# A minibinder against a bacterial DUF4313 domain

The starting design is a 93-residue minibinder that lays its third strand along a strand of the target, a bacterial DUF4313 domain-containing protein. All structures and binding effects described here are computed predictions, not measurements.

Target: MIPTWIIHFIPCGQVSYHTHGLNAYGSLELELNLPLEPNQGSVFINLIANEIAEKGKRYRSGDREDDVFNLPVYLYETTPIQPSGSNDRVLRILFCDPAGRYPWEPECEGMYSRQLNVLEKKEMATLLHTRKNGDFHSGPN

Starting design: GMRLRYRRSEDGLLVHLKVEDEEEGEPVVVIFAPDSEENYRRFVEVLMEHFGVELSEEEIRELAEILMELARTGDEALAEKFARKFEELRERQ

The predicted pose of the binder on its target:
């Protein structure tokens, strides 16, 4: 499939990647906020974009994607770090740190922790807690 | 003023477009896209938003056509033409 979206790389301030064009597939645009080199950043965001465009996958806030990266990532609906327009929303792809800790977890460090601000960390933690409806044995893998 | 830099990826499948502020030297807008008219229009729209400029559909198409010719020919004078055209349209707001 030939991609019909572009990747906007923001190299200044907090390094960020986001897509323009995924709305044609019925999806919010994606955002990736790690200081990856441009070739790596574009590849990583496109891995999720292709799940949407080629496989028809639709992610909601709090969803986990287990099969695209070496470790699971989460999708989180929030306001983009560089707003465009008055009512802009994105799905941010959240990566764990090398020790497997996610940005809403207290020990997550460095650039991985900075994927979420303080309020977003609380919101994500609450969202995942609400989805745990009972003990640990109720959910799938 | 602005300056447009154009480059193709190593495999030739993606176009890298950078807009620089000549005063600062750092890129202001950087886009990676397949070489297509639709994606050049999206790039123009990103510039419109970044610089706070409103352009008509015809003006967007005209700018995208310059980028399509730049991609086909590699003629750097077209990058200069794009930048001048964008600034002229911006000044007539």

Target residues are labelled as such, and all others belong to the binder. V30 and F32 make backbone hydrogen bonds with target F9 and I7. On the first helix, N39 and R42 lie against target I6, V46 covers target H8 and H20, and E49 reaches the target's S84–G85 loop. Each trial mutates the parent, the best design up to that point.

## The strand edge

Trial 1 is E26Q+V29I. E26 grazes target C12, and V29 grazes target H8. The variant is predicted to bind the target better and becomes the parent. Q26 has no steady partner and I29 still only brushes target H8, but N39 gains contact with target T4 and a hydrogen bond to the backbone of target W5. The gain may be indirect, and neither mutation can be credited alone.

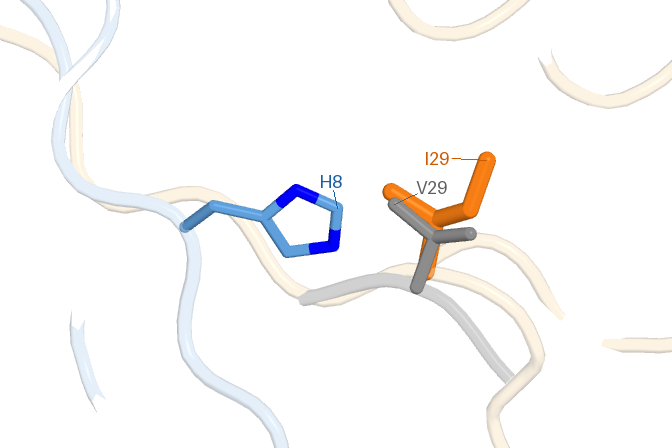
V29I beside target H8, with the old side chain gray, the new one orange and target residues blue. These views use one predicted model apiece and draw its polar contacts as dashes; the discussion ignores those that don't recur across predictions.

Trial 2, V30P+D35S, changes the valine paired with target F9 and a loop aspartate with no steady contact. The variant looks like a far worse binder than the parent in the prediction. No reliable bound arrangement emerges. Proline lacks a backbone amide hydrogen and fits strands poorly, which makes V30P the likelier cause.

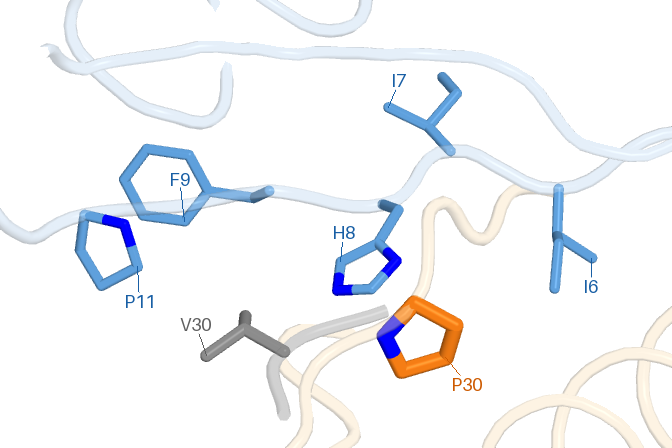
V30P laid onto the parent's pose, along target I6 to F9 and P11.

## The loop and helix by the target's N-terminus

Trial 3 is P34E, at a loop proline resting against target P3. Checked in silico, it looks like an upgrade, and it is carried forward. E34 touches target I2, and the binder shifts: I29 replaces V30 as the backbone partner of target F9, Q26 meets target C12, and H16 hydrogen-bonds to target N39. A more flexible loop plausibly lets the strand settle into this new register.

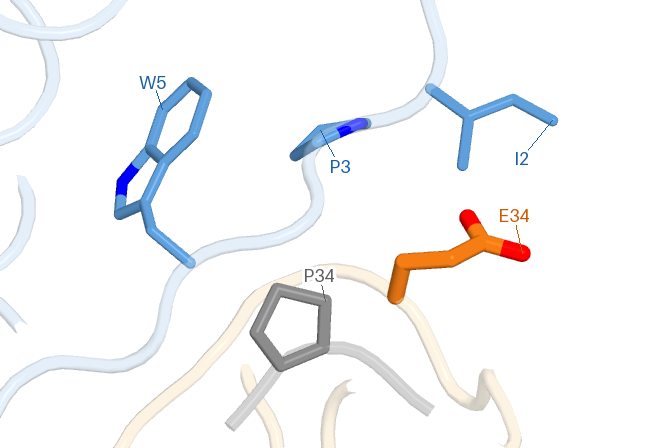
P34E near target I2, P3 and W5.

Trial 4 is E34P+R42L. E34 touches target I2, while R42 hydrogen-bonds to the backbone of target T4 and lies against target I6, H20 and G21. Predicted binding is much weaker. P34 only skims target W5, L42 keeps just target I6, and the strand returns to its earlier register, which may account for the loss.

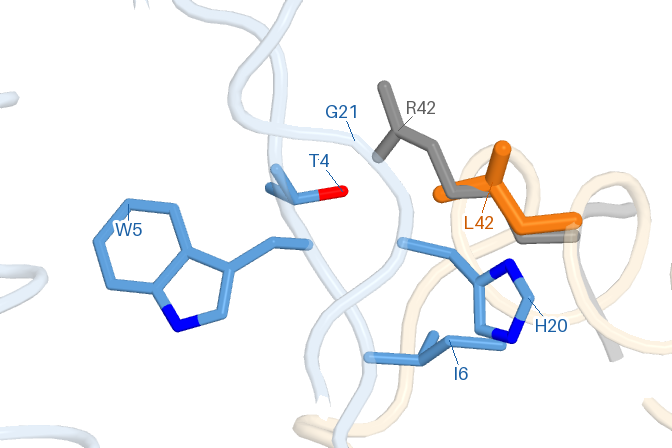
R42L among target T4, W5, I6, H20 and G21.

Trial 5, E34P+E49D, again alters the contact with target I2, along with a glutamate that touches target S84 and hydrogen-bonds to the backbone of target G85. The variant is predicted to bind far worse. P34 meets target P3 and I6, the shorter D49 scarcely reaches target G85, and H16 loses its hydrogen bond. These changes at separate sites may compound in this parent.

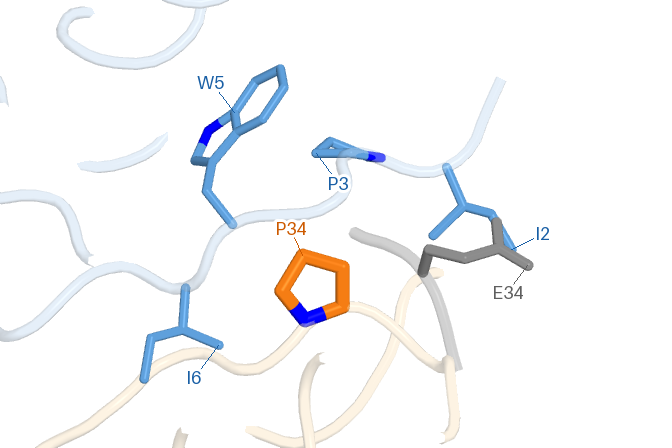
E34P beside target I2, P3, W5 and I6.

Trial 6, E34D+E49N, shortens the same glutamates, at target I2 and the target's S84–G85 loop. The modelled variant looks like a much poorer binder. D34 hydrogen-bonds to target T4, but N49 has no steady partner, the pose shifts, and H16 lets go of target N39. The new bond apparently cannot offset the disturbance.

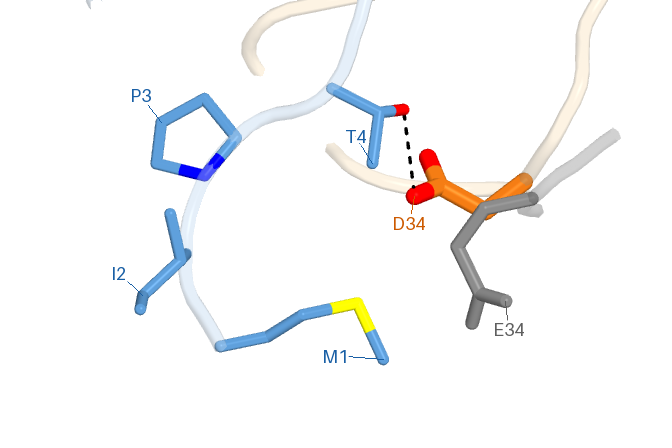
E34D near target M1, I2, P3 and T4.

Trial 7 is E34D+E38P, replacing the partner of target I2 and a helix residue that grazes target T4. In silico, it looks like a large downgrade. D34 only brushes target I2 and P3, and P38 makes no lasting contact. Weaker loop contact or a proline-distorted helix could be responsible.

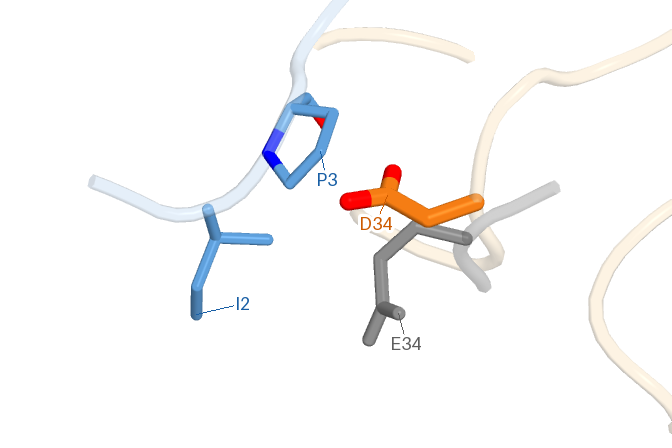
E34D beside target I2 and P3.

## The strand and helix faces

Trial 8 is L14Y+V28L+F32Y+E49D. L14 skims target N39, S42 and N46, V28 skims target H8, F32 rests on target I6, and E49 holds the target's S84–G85 loop. Computed binding is far weaker. Y32 makes a backbone hydrogen bond with target I7 and touches target S42, but Y14 and L28 find no steady partners and D49 hardly reaches target S84. The larger side chains may fit poorly, though no single cause is isolated.

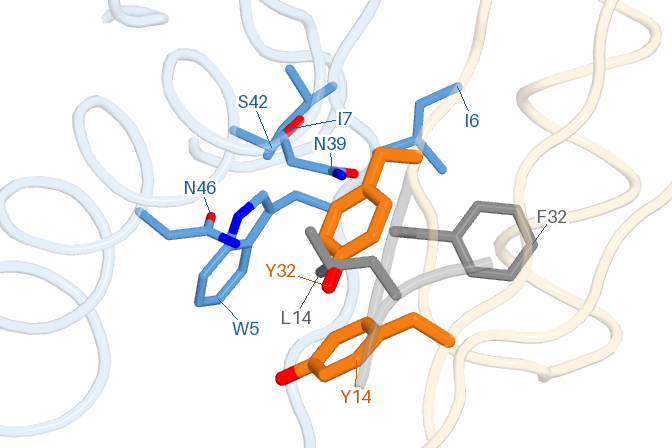
F32Y and L14Y with target W5, I6, I7, N39, S42 and N46.

Trial 9 is N39Y+V46I. N39 hydrogen-bonds to the backbone of target W5 and touches target T4 and I6, while V46 covers target H8 and H20. The variant is predicted to bind much worse. The complex has no dependable structure. Both mutations add bulk, and tyrosine probably cannot reproduce the short reach of asparagine's amide to the target backbone.

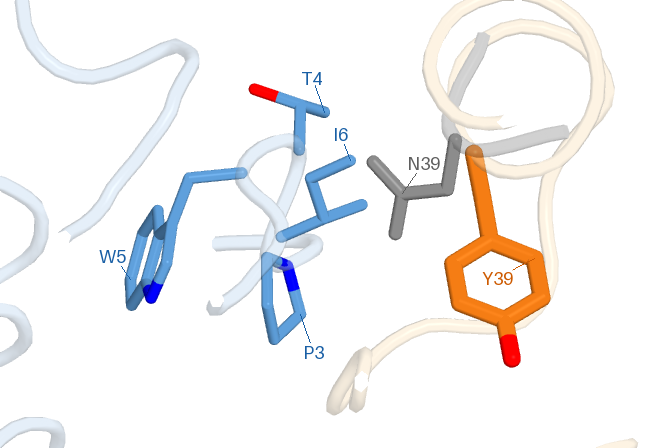
N39Y laid onto the parent's pose, beside target P3, T4, W5 and I6.

Trial 10 is H16T+V28S+I29W+E49Q. H16 hydrogen-bonds to target N39, V28 grazes target H8, I29 pairs with target F9 and touches target P11, and E49 holds the target's S84–G85 loop. This looks like a far worse binder in the model. S28 gains a hydrogen bond to target H8, but T16 and Q49 disengage, and W29 keeps target F9 while losing target P11. Together, the losses seem to outweigh the gain.

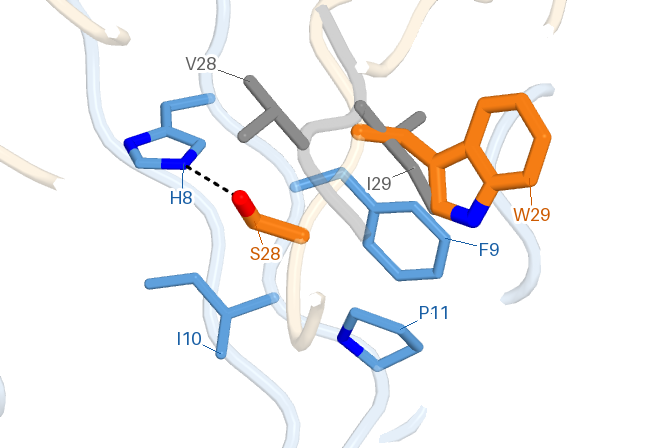
I29W and V28S along target H8, F9, I10 and P11.

Trial 11 is F32M+R42L. Both old residues touch target I6, and R42 also reaches target H20, G21 and the T4 backbone. The computation shows an upgrade, and the variant becomes the parent. M32 stays on target I6, and L42 lies against target W5, I6 and G21. E38 now touches target T4, and N39 gains a hydrogen bond to the backbone of target P3. Flexible methionine and nonpolar leucine plausibly fit well around the target's isoleucine. Since R42L also appears in trial 4, its effect may depend on its companions.

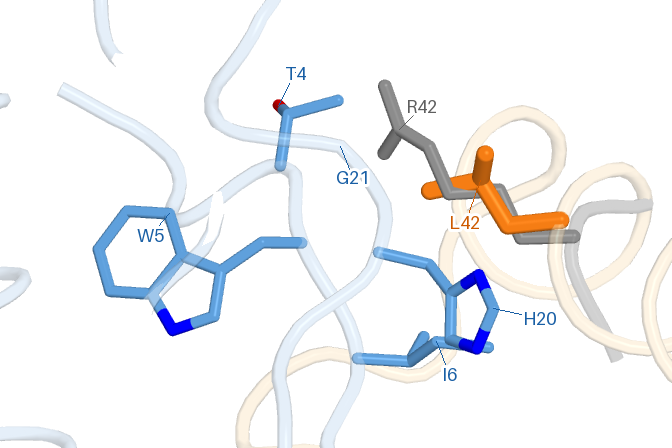
R42L with target T4, W5, I6, H20 and G21.

## The rim of the interface

Trial 12, A33N, changes a loop alanine with no steady target contact. Predicted binding is about the same, so the parent stays. N33 hydrogen-bonds to target N46, but an exposed bond like this may do little more than replace one with water.

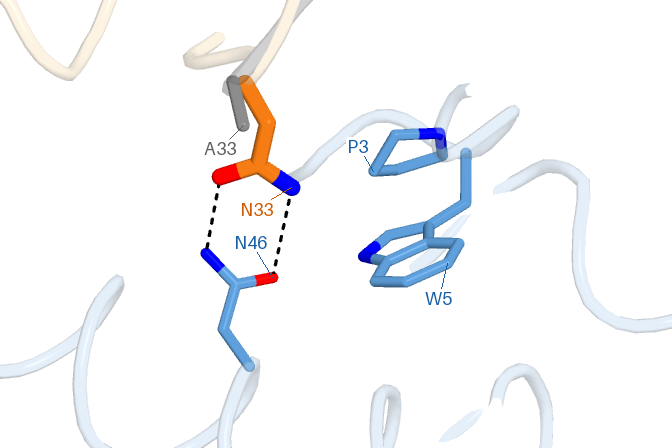
A33N near target P3, W5 and N46.

Trial 13 is L14N+F43K. L14 lightly touches target N39, S42 and N46, and F43 grazes target I6. The variant is predicted to bind far worse. No trustworthy docking is found. Such faint contacts do not explain the loss, but F43 may support the binder's own core, where lysine's charge would be costly.

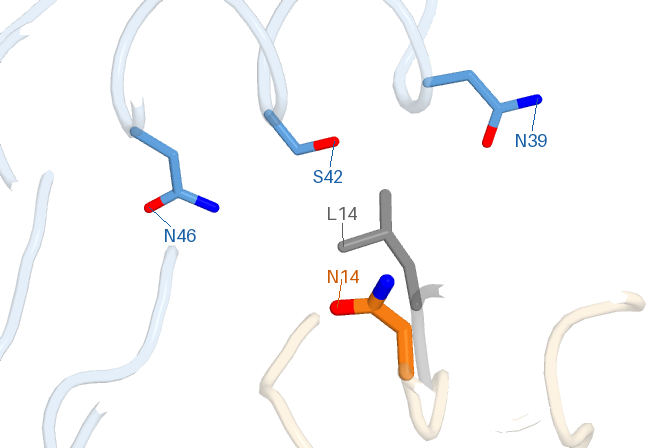
L14N facing target N39, S42 and N46.

Trial 14 is R7H+A33N+E34P+E49D. R7 and A33 have no steady partners, E34 touches target I2 and P3, and E49 hydrogen-bonds to target S84. The variant is modelled as a better binder and becomes the parent. H7 and P34 make no lasting contact, and D49 only skims the target's S84–G85 loop. However, N33 rests on target P3, S36 hydrogen-bonds to target T4, and I31 meets target P38 and S42. E34P+E49D fares badly in trial 5, so context matters: with M32, L42 and N33 present, proline may hold the loop in a useful shape.

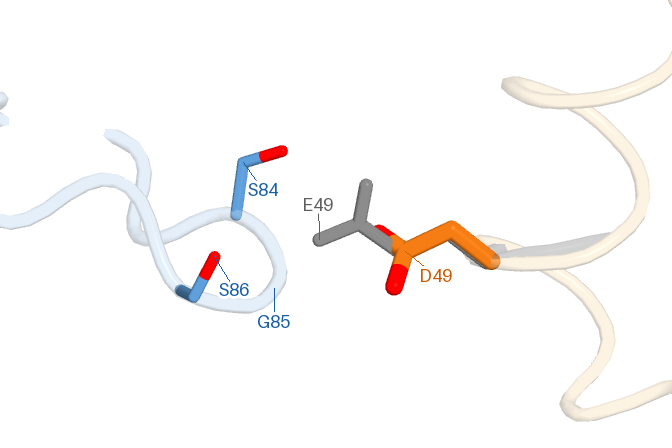
E49D beside target S84, G85 and S86.

Trial 15, V19P+S36V, replaces a second-strand valine with no steady target contact and the serine bonded to target T4. Checked in silico, it looks like a steep downgrade. V36 still touches target T4 but has no hydroxyl for the bond, and N39 loses its packing against target W5. P19 remains out of contact and may disrupt the binder's sheet.

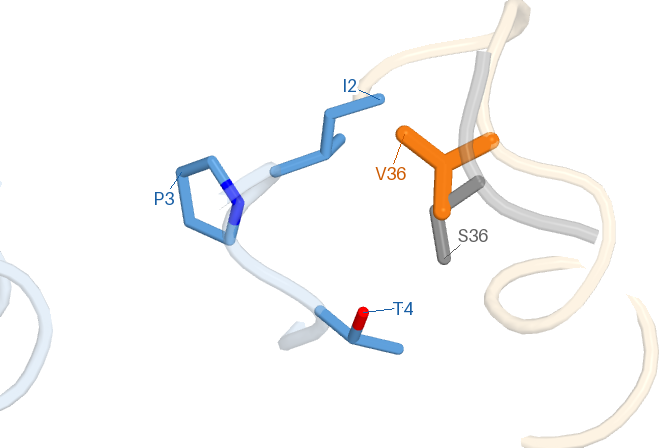
S36V near target I2, P3 and T4.

Trial 16 is L42I, at a leucine resting on target I6. Binding is predicted to be essentially unchanged, and the parent is kept. I42 touches target I6 and H20, suggesting that either branched nonpolar side chain serves here.

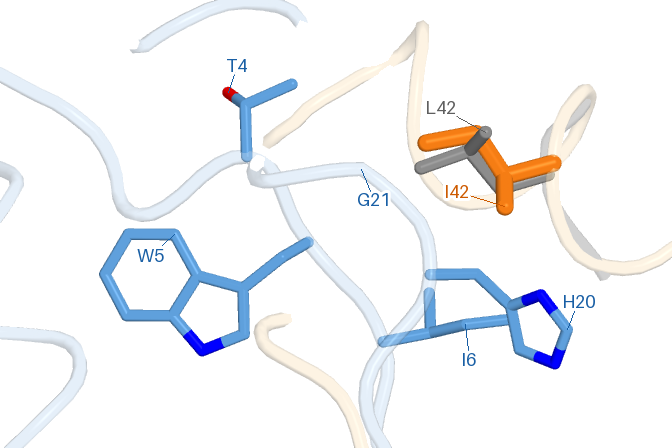
L42I among target T4, W5, I6, H20 and G21.

Trial 17 is L14N+D49E. L14 grazes target S42 and N46, and D49 grazes target S84 and G85. The variant is predicted to bind about as well and is not carried forward. N14 brushes target N46, and E49 regains hydrogen bonds to target S84 and the G85 backbone, while I31 trades target P38 for target I7. Those bonds seem dispensable in this parent. The tolerance of L14N also points to F43K as the problem in trial 13.

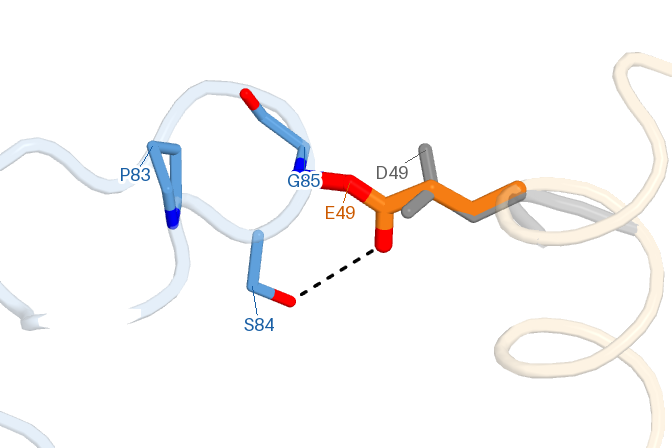
D49E beside target P83, S84 and G85.

## The strand register and adjoining loop

Trial 18 is I29F+N33F. I29 pairs with target F9 and touches target P11, while N33 rests on target P3. The variant looks like a much worse binder in the prediction. F29 moves to target H8 and F33 to target I6. V30 takes over the pairing with target F9, and I31 loses its backbone bond to target I7. The bulky rings appear to push the strand toward its starting register.

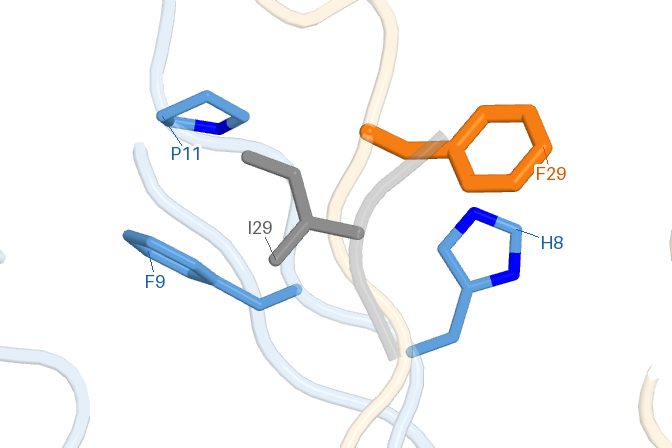
I29F near target H8, F9 and P11.

Trial 19 is L14I+N33G, changing light contacts with target S42 and N46 and the contact with target P3. Computed binding is far weaker. I14 disengages and G33 merely skims target W5. P34 reaches target I2 and P3, but S36 and E38 both lose target T4, perhaps because glycine loosens the loop that positions them.

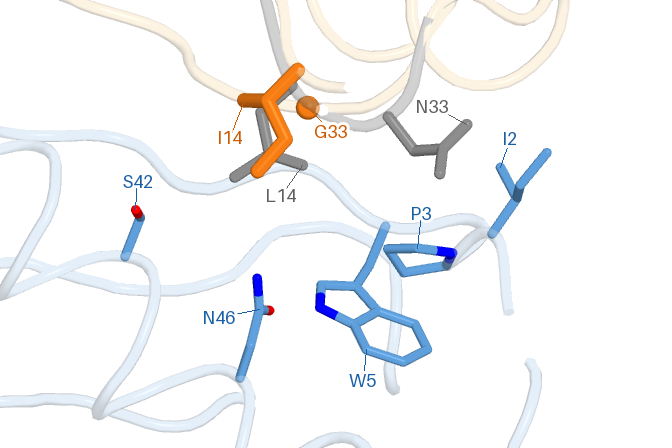
N33G and L14I with target I2, P3, W5, S42 and N46.

## What the target asks of a binder

The best design comes from trial 14. It has a confidently modelled interface and is predicted to bind far better than the start. It carries R7H+E26Q+V29I+F32M+A33N+R42L+E49D, with position 34 back at proline.

Final design: GMRLRYHRSEDGLLVHLKVEDEEEGQPVIVIMNPDSEENYRLFVEVLMDHFGVELSEEEIRELAEILMELARTGDEALAEKFARKFEELRERQ

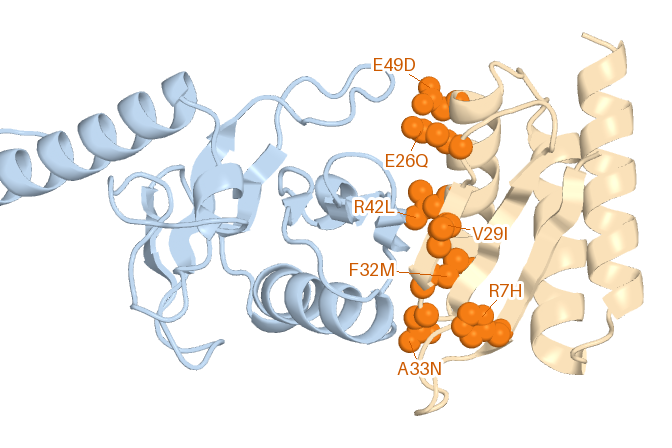
The final complex, with the target pale blue, the binder pale orange and side chains that differ from the start as orange spheres.

The predictions favor a regular edge strand, with I29 and I31 making backbone hydrogen bonds to target F9 and I7. They favor moderately sized nonpolar side chains around target I6: V30, M32, and leucine or isoleucine at 42, with V46 covering target H8 and H20. The target's N-terminal stretch suits small polar partners, with N33 against target P3, S36 bonded to target T4, and N39 bonded to the backbone of target P3 and W5. Position 34 depends on its surroundings, and either aspartate or glutamate appears acceptable at 49 in the final setting.

The predictions disfavor variants with proline in a strand or the first helix, aromatic rings at 29, 33 or 39, glycine at 33, or lysine at 43, although each was tested only alongside other mutations. An added hydrogen bond at the rim brings little predicted benefit by itself, so preserving the strand register and the fit around target T4 to I6 comes first.